Interviewer: An aspartate sits just past the end of a helix, offering a negative charge beside a patch of hydrophobic side chains. It belongs to our target, the ribonuclease VapC from Acidobacteriota: MNNNDVFLIDTSAWILVLRRDAPEKVKALVDQLLARDLAATTDVIFLELLAGSKTEKEFEELKQDLEAVLHFPIIQEFWIKAARLYFALRRKGITVPTIDVLIATIAIENGAGVVHADQHFDMLSQHTELKTRNLLQVV

The starting binder is a nanobody, numbered sequentially along its chain: QVQLQESGGGLVQPGGSLRLSCAASGSISDILGNGWYRQAPGKQRELVAAIDDYGRTKYADSVKGRFTISRDNAKNTVYLQMNSLKPEDTAVYYCTAIPAGVARLYWGQGTQVTVSS

Computed backbone of the complex, before any changes:
Amino acid sequence: MNNNDVFLIDTSAWILVLRRDAPEKVKALVDQLLARDLAATTDVIFLELLAGSKTEKEFEELKQDLEAVLHFPIIQEFWIKAARLYFALRRKGITVPTIDVLIATIAIENGAGVVHADQHFDMLSQHTELKTRNLLQVV
Amino acid sequence: QVQLQESGGGLVQPGGSLRLSCAASGSISDILGNGWYRQAPGKQRELVAAIDDYGRTKYADSVKGRFTISRDNAKNTVYLQMNSLKPEDTAVYYCTAIPAGVARLYWGQGTQVTVSS
Repeated sequence: MNNNDVFLIDTSAWILVLRRDAPEKVKALVDQLLARDLAATTDVIFLELLAGSKTEKEFEELKQDLEAVLHFPIIQEFWIKAARLYFALRRKGITVPTIDVLIATIAIENGAGVVHADQHFDMLSQHTELKTRNLLQVV
Repeated sequence: QVQLQESGGGLVQPGGSLRLSCAASGSISDILGNGWYRQAPGKQRELVAAIDDYGRTKYADSVKGRFTISRDNAKNTVYLQMNSLKPEDTAVYYCTAIPAGVARLYWGQGTQVTVSS
């Protein structure tokens, strides 16, 4: 665990920390990454969060929040690398949603970790070089 | 791998200006983001300004309107223009970089800025 690492903030983490009842330690962890400019996003997380908005106001507020962090572009080769990773995991009997595999691939290729509230990323970290921070285990 | 060297620090009177520079060298890949941090005696290191590869900037509230971060990609150099300096701005200033492909914060050695009459 290196306090200089950049973390891709997964959709599941955003959903958790934006809840009214989010635990203070969970909010603080993500707030510290944001305050230190060590939080990142990417296009598929942008898509998932914005598409899930209930109102135009919520949509615009989330858009502005996401535009304030570092952005990892999804280049063509990342799609192929994610497919290869998914294929390799499946041959080992490990099934993880393709979007989570893509997010993990983007993080790995950028040398970043993933902050999440989705156990699929813990599974990915057991079988890849992915660094993770599981917000459900922050006490 | 990436080496960062600050310059432009020094002693300045209140109300004065300084321009800090930070040159990147070594194995240089594209840079996702640059920043300036500062640390005053007895205080924690704090982010002062950041700029990403889209040119979007952010600033600490204590320096908004007085400090400007900018980046010259051709020279691999990031700048911090500091105007209307106050004694409270006295600190060691560190530049930072986050390279593409190695998404972690790299630090320069720091340069002293002292605001005193």

How do they meet?

Designer: That aspartate, target D37, pairs with binder K58 in CDR2. In CDR1, L32 rests on target F72, while A103 and L105 in CDR3 form backbone hydrogen bonds with target N4, V6 and N110. Every structure and every effect on binding here is computed, not measured.

Interviewer: Each step starts from the incumbent, the best design so far. Quick check on V102→N in CDR3: predicted gain, loss, or wash?

Designer: Gain, and it becomes the incumbent. Valine only grazes target N110, whereas asparagine makes a backbone-to-backbone hydrogen bond with it, though binder A103 loses its packing on target A112. Since the bond uses the main chain, the replacement probably helps by adjusting how the loop sits.

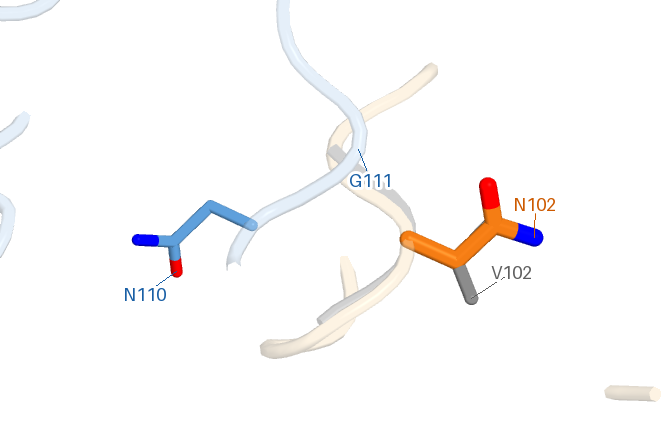
V102→N beside target N110 and G111, with the old side chain gray, the new one orange and target residues blue. Each close-up shows one of several predicted models, with close polar atoms joined by dashes; some don't hold up in repeat predictions, and the text doesn't count them.

Interviewer: Does G33→R in CDR1 reduce the predicted affinity?

Designer: No, it leaves it about as is, so the incumbent stays. Glycine hardly reaches target L70. Arginine packs against target A35 and forms a salt bridge with D37, but the binder adopts a different pose, with no net benefit.

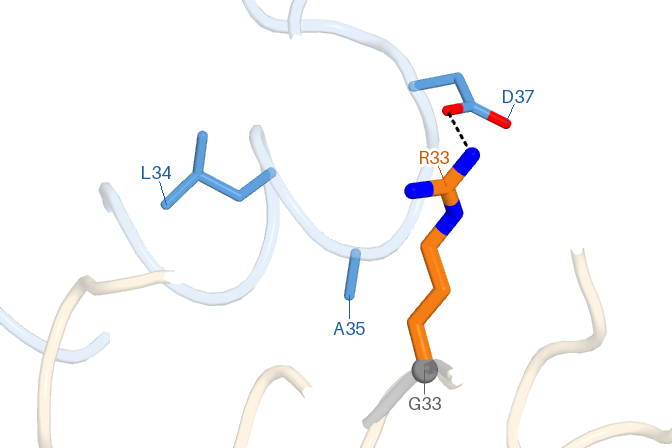
G33→R near target L34, A35 and D37, with the old binder laid onto the new pose.

Interviewer: In which direction do I98→N and G101→H, both in CDR3, push predicted binding?

Designer: Sharply downward, with no reliable pose. I98 lies against target V6 and L70, a greasy surface that should suit asparagine poorly. Histidine adds bulk where glycine skims target E109, N110 and G111. Either could be responsible.

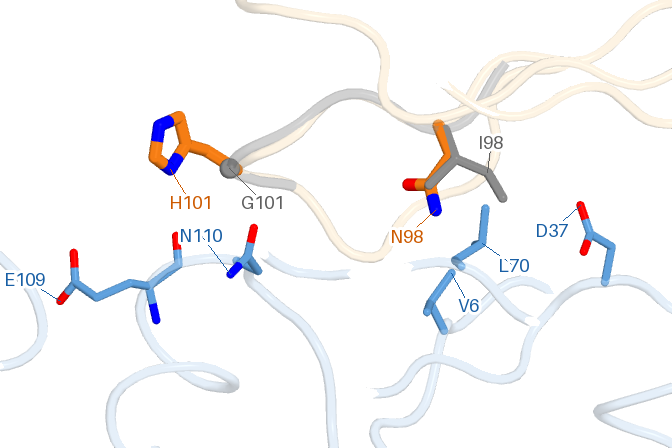
I98→N and G101→H overlaid on the earlier pose, near target V6, D37, L70, E109 and N110.

Interviewer: D52→S in CDR2, with G101→Y and R104→K in CDR3: gain, loss, or wash?

Designer: A large predicted loss, and no trustworthy complex emerges. The original residues make only glancing contacts: D52 with target L70, G101 around target N110, and R104 with target N4, D5 and V6. Those contacts don't explain the drop.

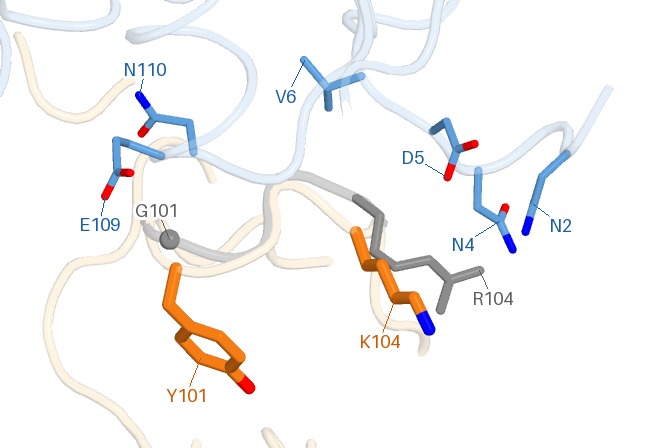
G101→Y and R104→K overlaid on the earlier pose, near target N2, N4, D5, V6, E109 and N110.

Interviewer: Do G33→R, G101→Y and R104→K together reduce the expected affinity?

Designer: No, they raise it, and all three carry forward. Where glycine offered almost nothing, R33 forms a salt bridge with target D37, hydrogen-bonds to the A68 backbone and lies along L70. Arginine can do all this because its charged tip sits on a long hydrocarbon stem.

Y101 packs on target F78 and bonds through backbone to N110, while K104 stays peripheral. Binder L47 replaces A50 in packing against target D37. Each replacement has already appeared without a gain, so the benefit seems to depend on the combination.

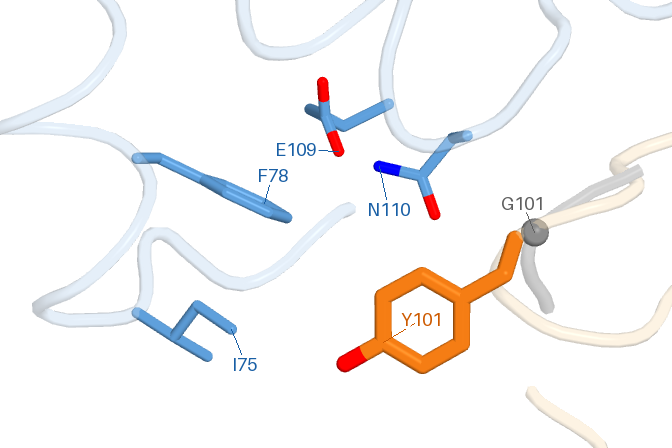
G101→Y beside target I75, F78, E109 and N110.

Interviewer: Which way does A103→Y in CDR3 push modelled binding?

Designer: Far downward, leaving no dependable pose. Alanine nestles against target V6, F72 and N110, with its backbone bonded to that of N110. A tyrosine ring probably cannot fit while the main chains stay so close.

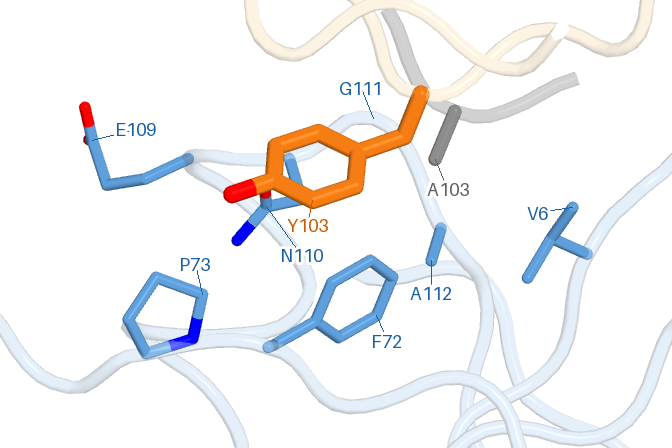
A103→Y overlaid on the earlier pose, among target V6, F72, P73 and E109 through A112.

Interviewer: Quick check on L32→R in CDR1 with D52→S: gain, loss, or wash?

Designer: A predicted gain, giving a new incumbent. Arginine keeps leucine's packing on target L70 and F72, extends it to P73 and hydrogen-bonds to N110. Position 52 has no steady contact before or after. Elsewhere, binder Y54 gains packing on target H71 and binder R56 a salt bridge to target E67, while A103 loses its packing on target N110. Arginine's reach is a plausible cause, but serine could contribute indirectly.

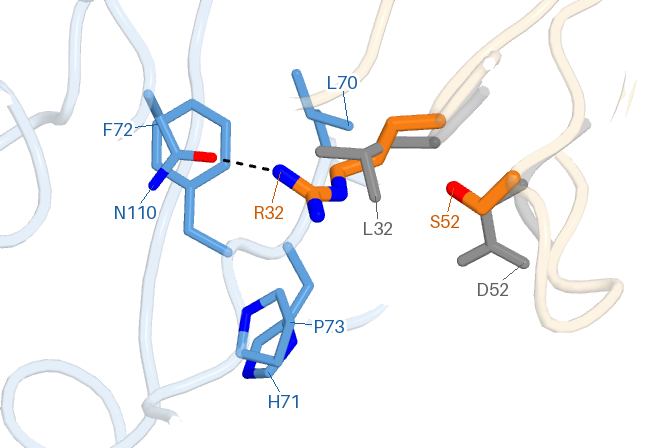
L32→R and D52→S near target L70, H71, F72, P73 and N110.

Interviewer: Do Y101→F, N102→Q and L105→F in CDR3 reduce the predicted affinity?

Designer: Yes, greatly, and no credible pose remains. In this incumbent, Y101 and N102 only brush the target around N110. L105 does more, pairing backbones with target N4 and packing on N4 and L38. A rigid ring might disrupt that fit, although this step cannot single it out.

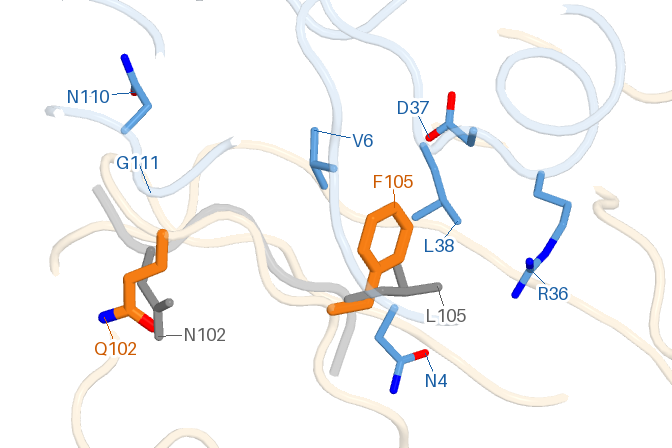
L105→F and N102→Q overlaid on the earlier pose, near target N4, V6, R36, D37, L38, N110 and G111.

Interviewer: In which direction does R56→I in CDR2 push binding?

Designer: Nowhere much, by prediction, so R56 stays. Arginine packs against target E67 and pairs with its charge, while isoleucine merely grazes E67 and A68. The salt bridge appears dispensable, perhaps because water competes well for both charges.

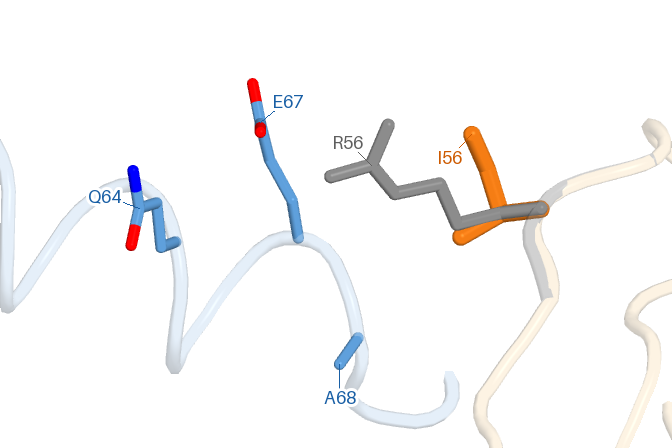
R56→I beside target Q64, E67 and A68.

Interviewer: And R32→M in CDR1: gain, loss, or wash?

Designer: A predicted wash, and the incumbent holds. Methionine gives up arginine's contact with target P73 and its hydrogen bond to N110, yet still covers L70 and F72. That suggests the hydrocarbon stem matters more here than the charged tip.

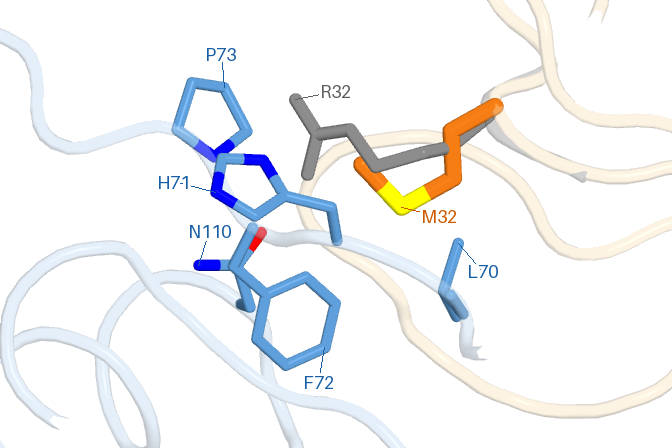
R32→M beside target L70, H71, F72, P73 and N110.

Interviewer: Do R32→N, Y101→K and A103→P reduce the modelled affinity?

Designer: Yes, severely, with no convincing pose. Asparagine is short and polar for covering target L70 and F72, and lysine replaces a tyrosine in light contact. Proline lacks the amide hydrogen that a backbone normally donates, which could upset A103's pairing with target V6 and N110. Their shares of the loss can't be separated.

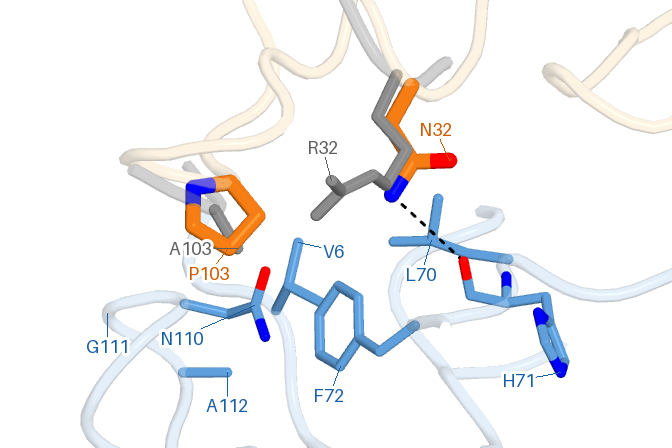
A103→P and R32→N near target V6, L70, H71, F72, N110, G111 and A112.

Interviewer: Where does K58→P in CDR2 push predicted binding?

Designer: It stays roughly put, and K58 is retained. Lysine's salt bridge to target D37 and hydrogen bond to the L34 backbone give way to proline packing on A68. Binder R56 trades its E67 salt bridge for contacts with target Q64 and the E67 backbone, and binder Y54 loses its packing on target H71. The new contacts may offset the lost ones.

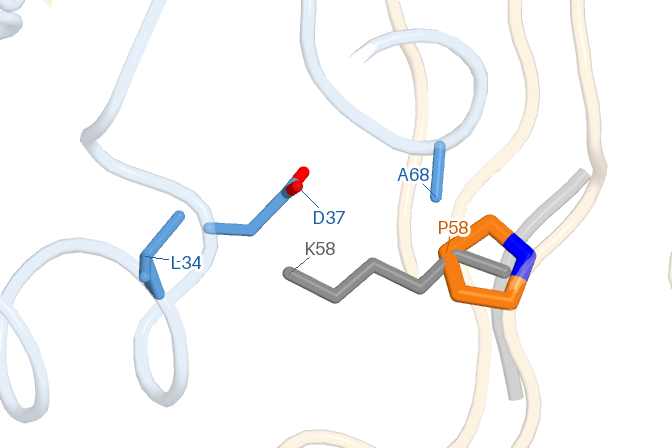
K58→P near target L34, D37 and A68.

Interviewer: Quick check on A50→N in CDR2: gain, loss, or wash?

Designer: A large predicted loss. Alanine scarcely touches target D37, and asparagine hydrogen-bonds to it. Binder R33 also gains packing there, but L47 loses its own, and the contacts from Y54 to target H71 and from K58 to the target L34 backbone disappear. The larger side chain probably crowds a well-occupied spot, costing more than its bond returns.

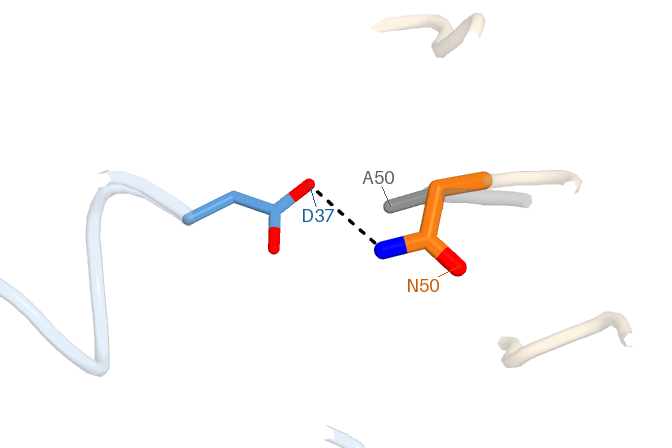
A50→N beside target D37.

Interviewer: Do R56→M, K58→L and N102→S reduce the expected affinity?

Designer: Yes, by a lot, and the pose becomes uncertain. The CDR2 replacements remove the salt bridges to target E67 and D37 at once, while N102 has little contact to lose. Positions 56 and 58 each tolerate a change alone, so they may cover for one another, though these particular side chains or the serine could also be responsible.

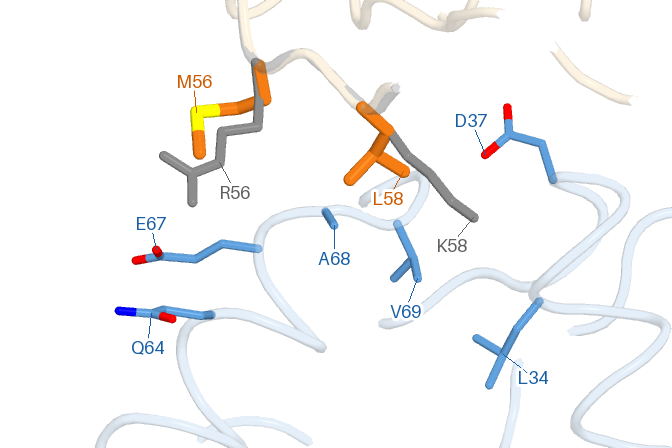
K58→L and R56→M overlaid on the earlier pose, near target L34, D37, Q64, E67, A68 and V69.

Interviewer: In which direction do R33→N and I98→L push binding?

Designer: Steeply downward, in the prediction. N33 still touches target L70, but has only a hydrogen bond to D37 in place of the salt bridge, and no bond to A68. L98 keeps target V6 and loses L70. Binder R32 also leaves L70, while R56 swings from target E67 to D37 and A68, and Y54 bonds to the target H71 backbone. Thinner coverage of L70 may matter, but neither replacement is isolated.

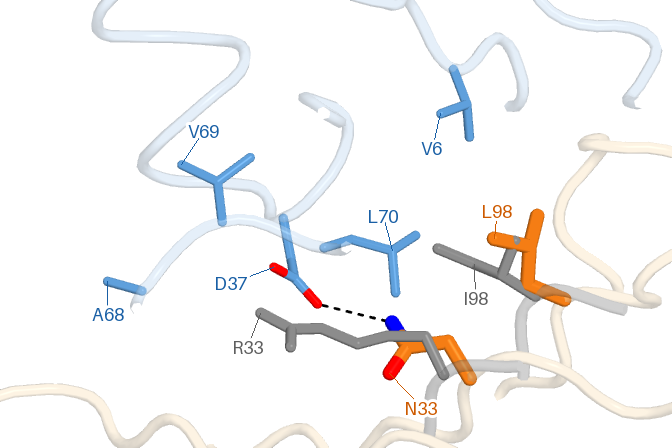
R33→N and I98→L near target V6, D37, A68, V69 and L70.

Interviewer: N102→R in CDR3: gain, loss, or wash?

Designer: A predicted wash, so N102 stays. Asparagine only skims target N110 in the incumbent, and arginine restores the backbone-to-backbone bond. That bond alone seems insufficient to improve this design.

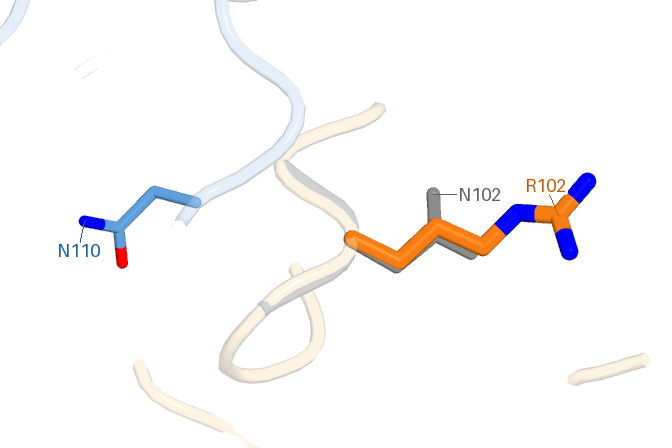
N102→R beside target N110.

Interviewer: Does I98→M in CDR3 reduce the predicted affinity?

Designer: Yes, strongly. Isoleucine spans target V6 and L70, but methionine keeps only L70. Although binder R33 gains packing on target D37, A103 loses its backbone bond to target V6, and L105 loses both its bond and its packing with target N4. Isoleucine's compact, branched shape probably braces CDR3 against this stretch of the target.

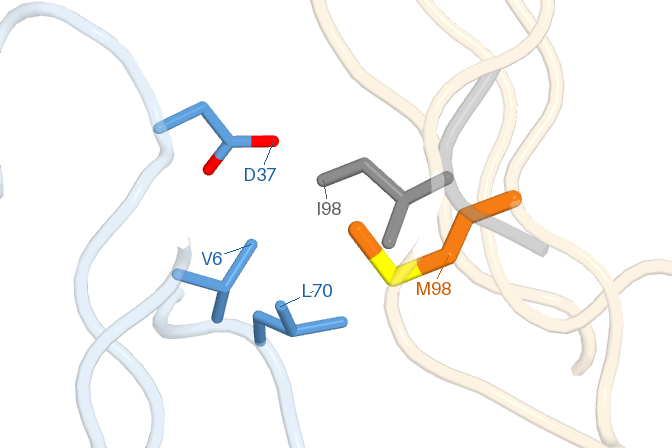
I98→M near target V6, D37 and L70.

Interviewer: Which design comes out best overall?

Designer: The one carrying L32→R, G33→R, D52→S, G101→Y, V102→N and R104→K. It has a confidently modelled interface and is predicted to bind far better than the start.

Its sequence is: QVQLQESGGGLVQPGGSLRLSCAASGSISDIRRNGWYRQAPGKQRELVAAISDYGRTKYADSVKGRFTISRDNAKNTVYLQMNSLKPEDTAVYYCTAIPAYNAKLYWGQGTQVTVSS

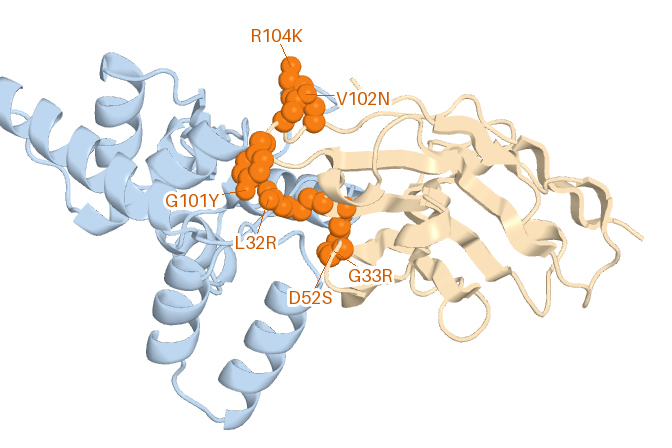
The final complex, with the target pale blue, the binder pale orange and side chains that differ from the start as orange spheres.

Interviewer: What does this target want from a binder?

Designer: The predictions favor a CDR3 that pairs its backbone with target N4, V6 and N110. That goes with a small alanine at binder position 103, leucine at 105, and isoleucine at 98 bridging target V6 and L70. In CDR1, they favor a long side chain at 32, arginine or methionine, over target L70 and F72. Arginine at 33, in company with Y101 and K104, serves both target D37 and L70. Framework residues Y37, L47 and W107 add contacts with target R36, D37 and N4, respectively.

Binder positions 56, 58 and 102 each tolerate some change, but replacing all three together fares badly. The predictions also argue against a bulky ring at 103, replacing isoleucine at 98 even with another hydrophobic residue, and enlarging A50 to gain a hydrogen bond to target D37.